# An antibody Fv against an EF-Tu-like domain

The target was an Actinoallomurus protein containing a translation elongation factor EF-Tu-like domain, and the sequence used may be just one domain of it.

Target: MSTHDFHFVVERVFGIAGRGTVAVGTLVSGQVTSGDTVCLHTDAGIVRVDDVWVELTGAGTDRLALLFRGLTKEDLLPGTIVRSCRD

Starting Fv: VH: QVQLVQSGGEVKKPGASVKVSCKASGYTFTDHYISWVRQAPGQGLEWMGWIDPEDGSTNYEQKFQGRVTMTTDTSTGTAYMELRSLTSDDTAVYYCARVGHLPEGEIYAPAMDVWGQGTTVTVSS VL: DIQLTQSPDSLAVSLGERATINCKSSQSLYLRIFNRNQLAWYQQKPGQPPKLLIYWASTRASGVPDRFSGSGSGTDFTLTISSLQAEDVAVYYCQQTYTLPRTFGGGTKVDIK

Here is the predicted structure of the unmutated complex.
Amino acid sequence: MSTHDFHFVVERVFGIAGRGTVAVGTLVSGQVTSGDTVCLHTDAGIVRVDDVWVELTGAGTDRLALLFRGLTKEDLLPGTIVRSCRD
Amino acid sequence: QVQLVQSGGEVKKPGASVKVSCKASGYTFTDHYISWVRQAPGQGLEWMGWIDPEDGSTNYEQKFQGRVTMTTDTSTGTAYMELRSLTSDDTAVYYCARVGHLPEGEIYAPAMDVWGQGTTVTVSS
Amino acid sequence: DIQLTQSPDSLAVSLGERATINCKSSQSLYLRIFNRNQLAWYQQKPGQPPKLLIYWASTRASGVPDRFSGSGSGTDFTLTISSLQAEDVAVYYCQQTYTLPRTFGGGTKVDIK
Repeated sequence: MSTHDFHFVVERVFGIAGRGTVAVGTLVSGQVTSGDTVCLHTDAGIVRVDDVWVELTGAGTDRLALLFRGLTKEDLLPGTIVRSCRD
Repeated sequence: QVQLVQSGGEVKKPGASVKVSCKASGYTFTDHYISWVRQAPGQGLEWMGWIDPEDGSTNYEQKFQGRVTMTTDTSTGTAYMELRSLTSDDTAVYYCARVGHLPEGEIYAPAMDVWGQGTTVTVSS
Repeated sequence: DIQLTQSPDSLAVSLGERATINCKSSQSLYLRIFNRNQLAWYQQKPGQPPKLLIYWASTRASGVPDRFSGSGSGTDFTLTISSLQAEDVAVYYCQQTYTLPRTFGGGTKVDIK
């Protein structure tokens, strides 16, 4: 069993002027709380990102929205995997 | 101590398949992707794809899509690459390589930091 | 796909002299989120697998001697061996880690003159 318990897949990304970037996607497993640190798994490697804010999109679904205040829309691509950080 | 040990060389006929194994040791197998890279005689390196052992997800280079299957057995810490419908153009040394998490502050580089010894596959009529 | 072009194809350098290998990318390898260029260098001696030397264009991998250095940014990158040793005879490959599929340069063979 993996030591990684949060797994979220980015499907769409929106920039919000003055606020940051919202990633909308599917929660595959685990959970995340606003203020958490997560790791972005990209084609080019892993980036640790602090202070992620959870913006729920609907009750009873696997869909979440995450706000990343320090990132731009160009920093996140659809298909990026967001997980608990290892090590 | 981190080590990748590959299965032995193989001689195949055109149209056959080959399955190369890559036994990992010295680290938590599911923490790192495994890439497969091949090298034809006297030629450069060619990336074939990679697999995430944690969930089995793969990404294959387009020329191999439909002919290659990469799998893992997490209970033994072993990665496999199967290449089907072989032609003489598939004669090469096949390497597995661990994708590192090479840290600096908040970022991690995905260079192939540990390589297997290579498996020679010869396809001849 | 990102094409990497290495030059020269081969070079011969006297022991103790400087070897310079170039790698040019068909597009910029810089990523803002990393603040790094997504370029690695590998050494391959005859009959051996490749060995990682450099990542992020200029960061030496653990255990790699100080005589190996990487430089460059954007599309133009250089691997320098400041004082060539006999054990440095090998083929050297650049590789982009910017996107999938991963691609390699064609290789540069380094020999002793």

Numbering is sequential along each chain; binder residues are labelled VH or VL, and unlabelled ones are the target's. The site centred on the D43–A44 loop and the strand from G45 to R48, with H7, R83 and R86 on one flank and L71 and D75 on the other. All structures and effects were computed, and none was measured.

## VH D55->Y and VH Y108->E

This mutant was predicted to be beneficial. VH D55 in CDR-H2 had only grazed H7, whereas the longer tyrosine hydrogen-bonded to it and packed against H7 and R83. In CDR-H3, VH E108 kept the old tyrosine's packing and backbone hydrogen bond with I46. The new contacts suggested position 55 as the source of the gain, though neither edit was tested alone. Both were carried forward.

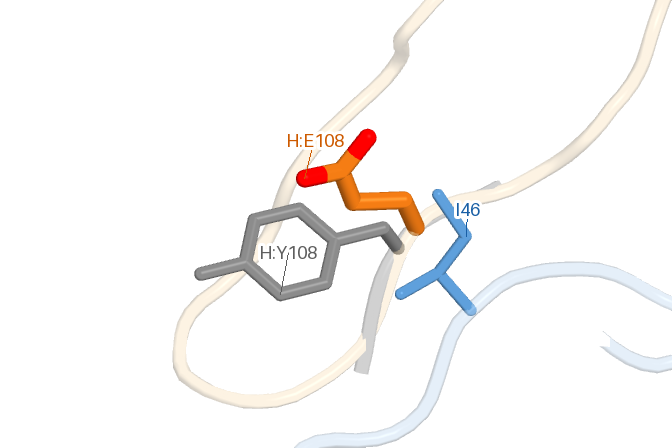
VH Y108->E beside I46, with the old side chain gray, the new one orange and target residues blue. These views use one predicted model apiece and draw its polar contacts as dashes; the text counts only contacts that most of the models share.

## VH E106->D and VL Y98->R

These edits were expected to help, and both joined the running best. The shorter VH D106 gave up a salt bridge to R48 but retained the packing and backbone hydrogen bond. VL position 98 merely brushed D43 and A44 with either side chain. The contacts did not explain the improvement.

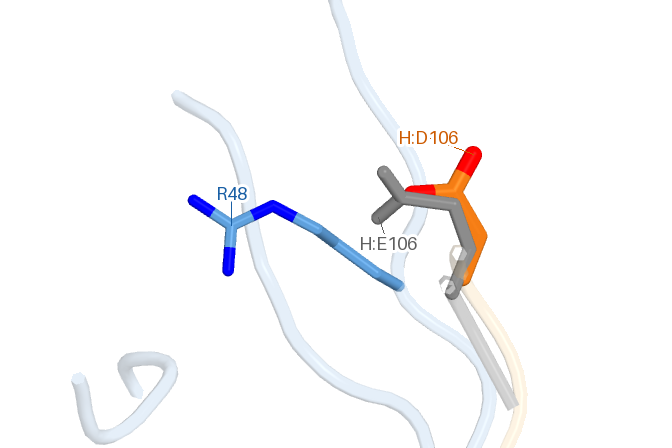
VH E106->D beside R48.

## VH I107->V and VL I33->Y

The prediction here was deleterious. VH V107 still packed on V47, and VL Y33, like the isoleucine, lay against V47 and D75. Nearby, VL F34 lost contact with I46, while VH Y33 gained a hydrogen bond to H41. Resizing both side chains around V47 may have spoiled their fit.

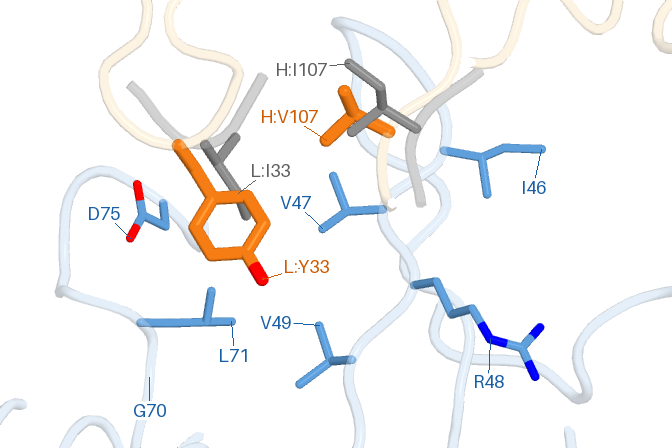
VL I33->Y and VH I107->V around V47, L71 and D75.

## VL I33->L and VL T97->I

This pair was predicted to be neutral and was not kept. Leucine reproduced the isoleucine's packing on V47 and D75, as suited a similarly sized hydrophobe. VL position 97 stayed at the fringe of D43 and A44.

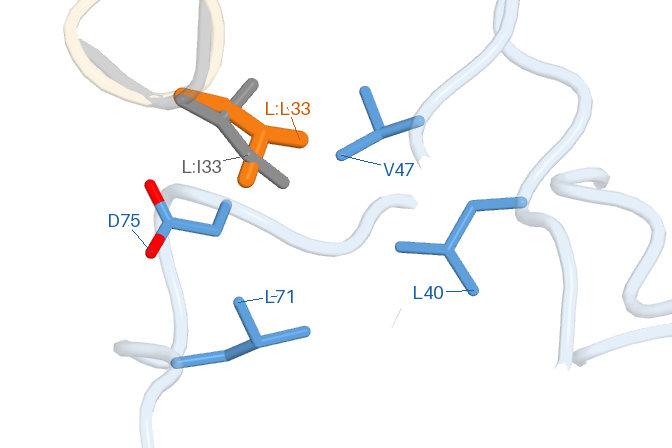
VL I33->L near V47, L71 and D75.

## VH D52->Y and VH E54->T

Together these were expected to hurt badly, and the mutant could not be placed reliably on the target. VH E54 had formed a salt bridge with R83, while VH D52 had no stable contact in the running best. Removing both acids beside an arginine-bearing patch was a plausible cause, as was the added bulk of tyrosine.

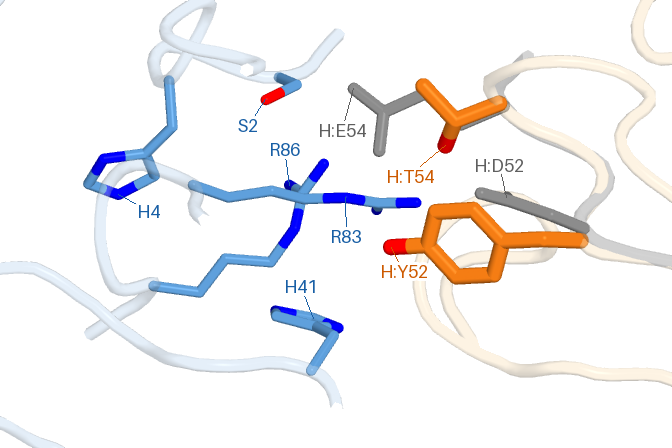
VH D52->Y and VH E54->T near H41, R83 and R86, laid onto the earlier design's pose.

## VL F34->T and VL R102->K

A strongly deleterious effect was predicted, again with the binding mode uncertain. VL F34 in CDR-L1 had covered A44 through V47, and VL R102 in CDR-L3 had hydrogen-bonded to the D43 backbone. Threonine offers much less surface than a ring, and lysine fewer donors than arginine, so either edit could have contributed.

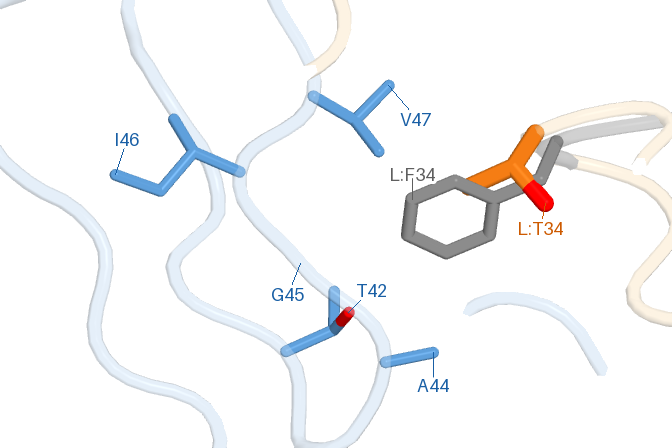
VL F34->T by T42 and A44 through V47.

## VH Y33->F and VL F34->R

This mutant was predicted to be markedly deleterious. VH F33 picked up packing on I46, where the tyrosine had made no lasting contact, but VL R34 traded the ring's broad packing for a hydrogen bond to the I46 backbone. The pose shifted, breaking the VH E54 salt bridge to R83, the VH D106 backbone bond to R48 and VH I107 packing on V47. A flexible, charged side chain seemed ill suited to this largely nonpolar stretch.

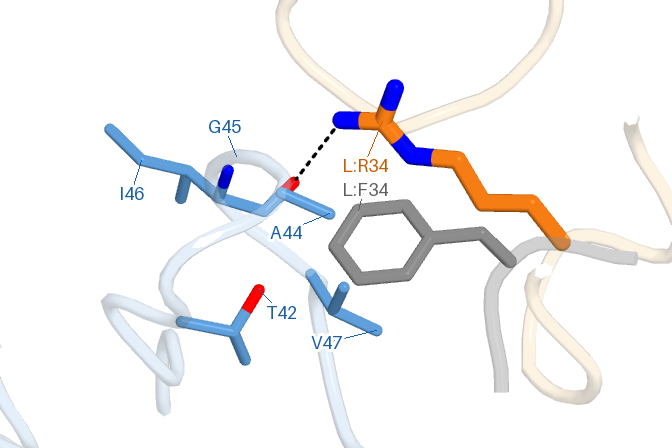
VL F34->R by A44 through V47.

## VH D106->Q and VL F34->S

These edits, too, were expected to hurt severely. Neither new residue held a stable contact, so the hold on R48 and the ring's cover of A44 through V47 vanished together. VH P110 also left G45. A new backbone hydrogen bond from VH T30 to R86 apparently compensated little.

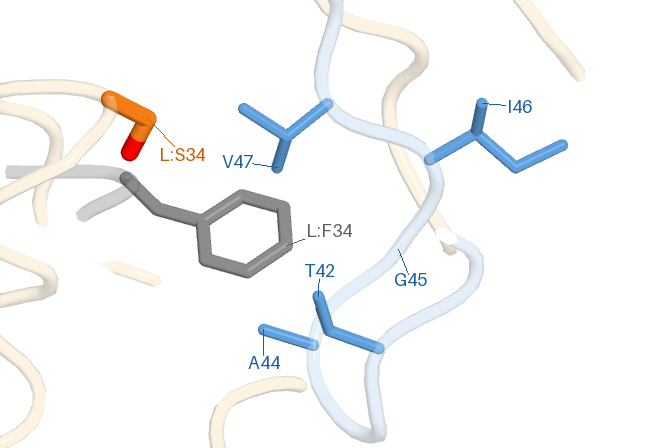
VL F34->S by A44 through V47.

## VH P110->Y and VL T99->S

The pair was predicted to be beneficial and became part of the running best. VH P110 had touched A44 and G45; tyrosine spread across D43 through I46 and formed a backbone hydrogen bond with A44. Proline lacks an amide hydrogen, so replacing it plausibly freed a donor while the ring added surface. VH H101 also gained packing on I46, and VL position 99 remained marginal to D43.

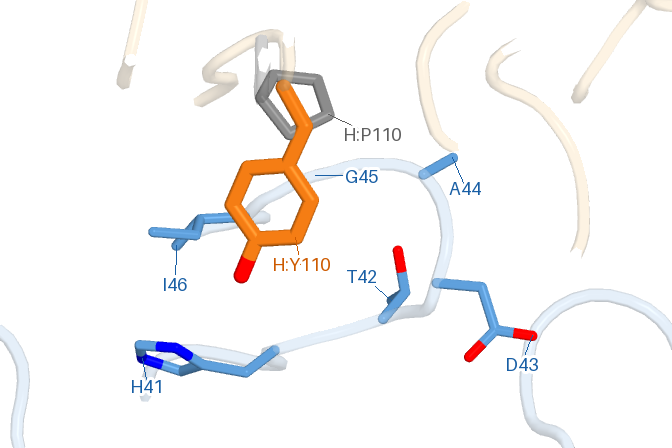
VH P110->Y along D43 through I46.

## VH Y110->S and VL I33->N

This combination was expected to hurt. VH S110 only skimmed the loop, without the A44 backbone bond. VL N33 left V47, stayed against L71 and hydrogen-bonded to T72 and D75. Elsewhere, VH D52 gained a salt bridge to R83 and VL L31 new packing, but VH Y55 lost its bond to H7, VH H101 left I46, and VL R32 lost a bond to the G70 backbone. The new polar contacts apparently could not offset these losses.

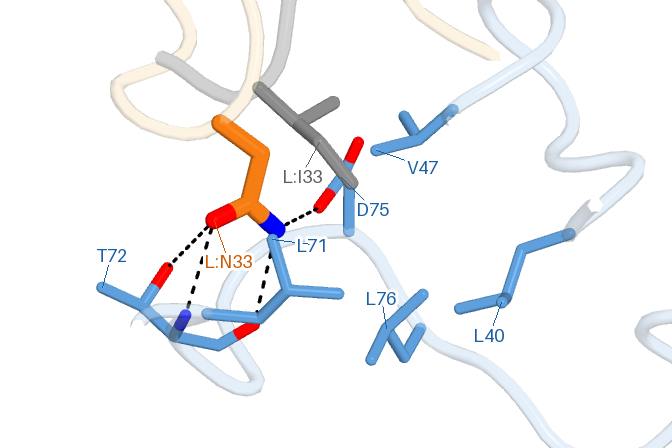
VL I33->N among V47, L71, T72 and D75.

## VH Y55->D and VH D106->R

The predicted effect was neutral, leaving the running best unchanged. Restoring VH D55 sacrificed the hydrogen bond and packing with H7. VH R106 kept the R48 contacts, adding another hydrogen bond to that backbone and a salt bridge to D50. A loss and a gain may have cancelled.

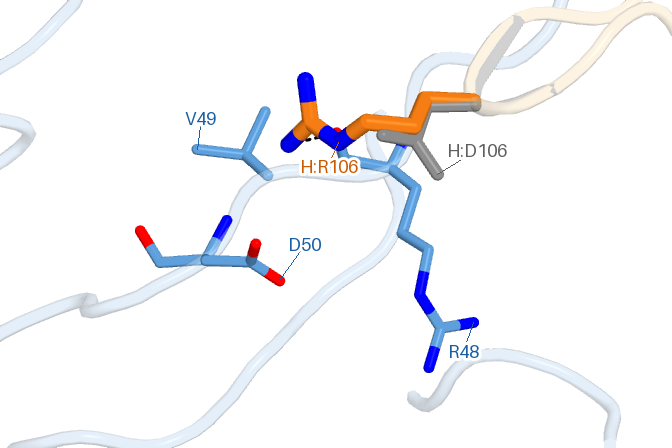
VH D106->R beside R48 and D50.

## VH Y55->R and VL S99->G

These edits were expected neither to help nor to hurt, and were not retained. VH R55 hydrogen-bonded to H7 and packed on it just as tyrosine had, suggesting that reach and a polar tip mattered more than aromaticity. VL G99, like serine, scarcely met D43.

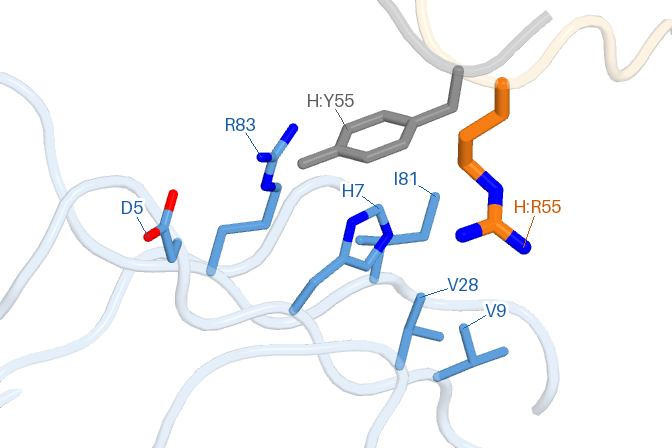
VH Y55->R near H7 and R83.

## VH Y110->N and VL F34->L

This mutant was predicted to be strongly deleterious. VH N110 hydrogen-bonded to the A44 and I46 backbones but packed only on A44 and G45, while VL L34 retained only V47. The pose moved, gaining contacts with H41, V47 and R83 but losing the VH D31 salt bridge to R86, VH H101 packing on I46 and the VH D106 backbone bond to R48. Removing both rings probably left the central stretch poorly covered.

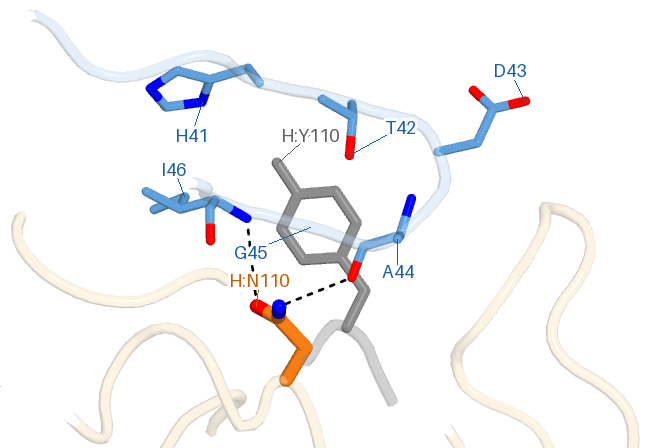
VH Y110->N along D43 through I46.

## VH D106->Y and VL F34->H

Here the edits were expected to hurt. VH Y106 kept the backbone bond to R48 but not the packing. VL H34 lost G45, stayed on A44 and V47, and hydrogen-bonded to T42. The penalty was milder than in the other mutants at VL position 34, perhaps because histidine preserved a flat ring, although the accompanying edits differed.

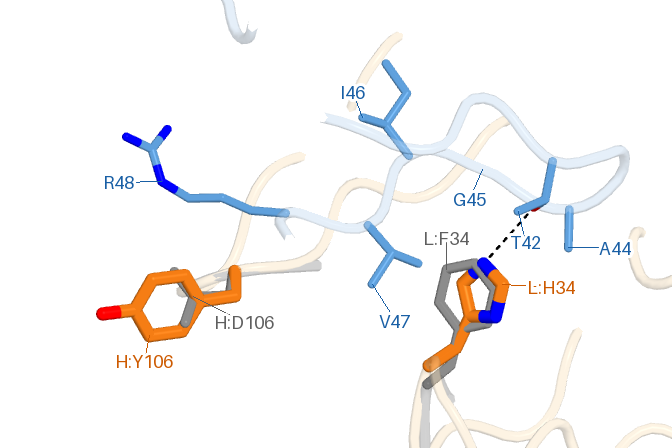
VL F34->H and VH D106->Y along T42 and A44 through R48.

## VH D52->E and VH E108->P

A large deleterious effect was predicted. VH E52 reached R83 to form a salt bridge that the aspartate had lacked. VH P108 still packed on I46 but lost the backbone hydrogen bond, consistent with proline's missing amide hydrogen. VH D106 also came away from R48, and VH Y55 lost its bond to H7. Disrupted pairing between CDR-H3 and the strand was the likelier cause.

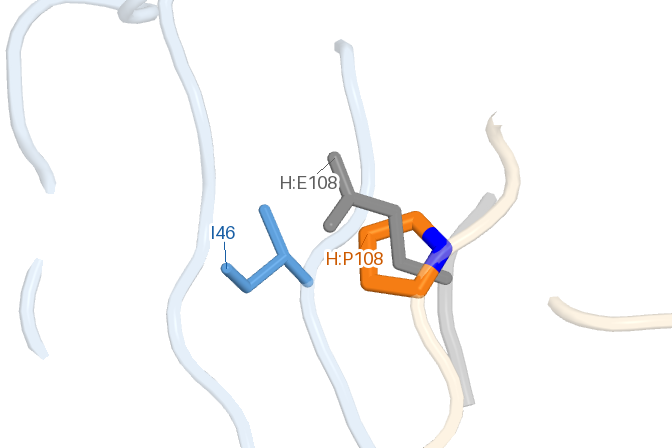
VH E108->P beside I46.

## VH W50->F and VL S99->D

This pair was predicted to be neutral and was not adopted. Both original residues had only glancing contact with D43, and neither replacement engaged the target steadily, so little seemed to be at stake.

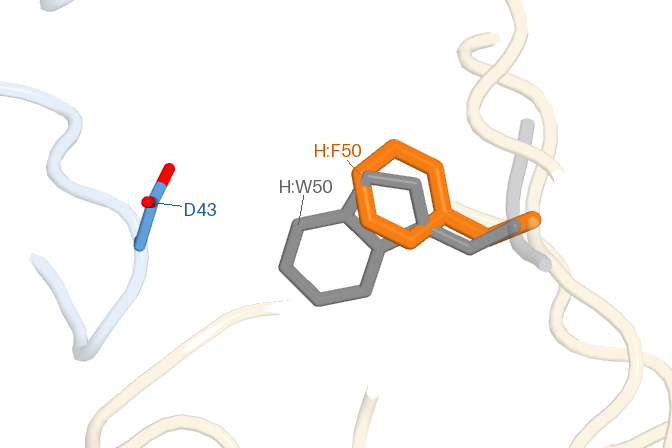
VH W50->F near D43.

## The final design

The best design carried VH D55->Y, E106->D, Y108->E and P110->Y with VL Y98->R and T99->S. It was predicted to be far better than the start, with a confidently modelled interface.

Final Fv: VH: QVQLVQSGGEVKKPGASVKVSCKASGYTFTDHYISWVRQAPGQGLEWMGWIDPEYGSTNYEQKFQGRVTMTTDTSTGTAYMELRSLTSDDTAVYYCARVGHLPEGDIEAYAMDVWGQGTTVTVSS VL: DIQLTQSPDSLAVSLGERATINCKSSQSLYLRIFNRNQLAWYQQKPGQPPKLLIYWASTRASGVPDRFSGSGSGTDFTLTISSLQAEDVAVYYCQQTRSLPRTFGGGTKVDIK

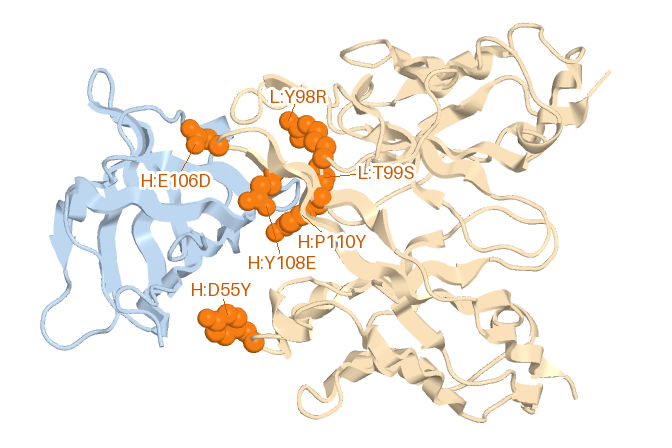
The final complex, with the target pale blue, the binder pale orange and side chains that differ from the start as orange spheres.

## What this target wants

The predictions favored a binder that paired with the backbone from A44 to R48 and covered that stretch with rings. VH positions 106, 108 and 110 supplied the backbone bonds, with aspartate or arginine workable at 106, glutamate at 108 and tyrosine at 110. VL F34 lay over A44, G45 and V47, supported by VH I107 and isoleucine or leucine at VL 33.

Around this core, the preferred designs kept acids at VH 31 and 54 for R86 and R83, a long hydrogen-bonding residue at VH 55 for H7, and arginines at VL 32 and 102 for D75 and the D43 backbone. Although edits always came in pairs, the predictions argued against replacing VL F34, shrinking VH Y110, placing proline at VH 108, or removing both acids at VH 52 and 54.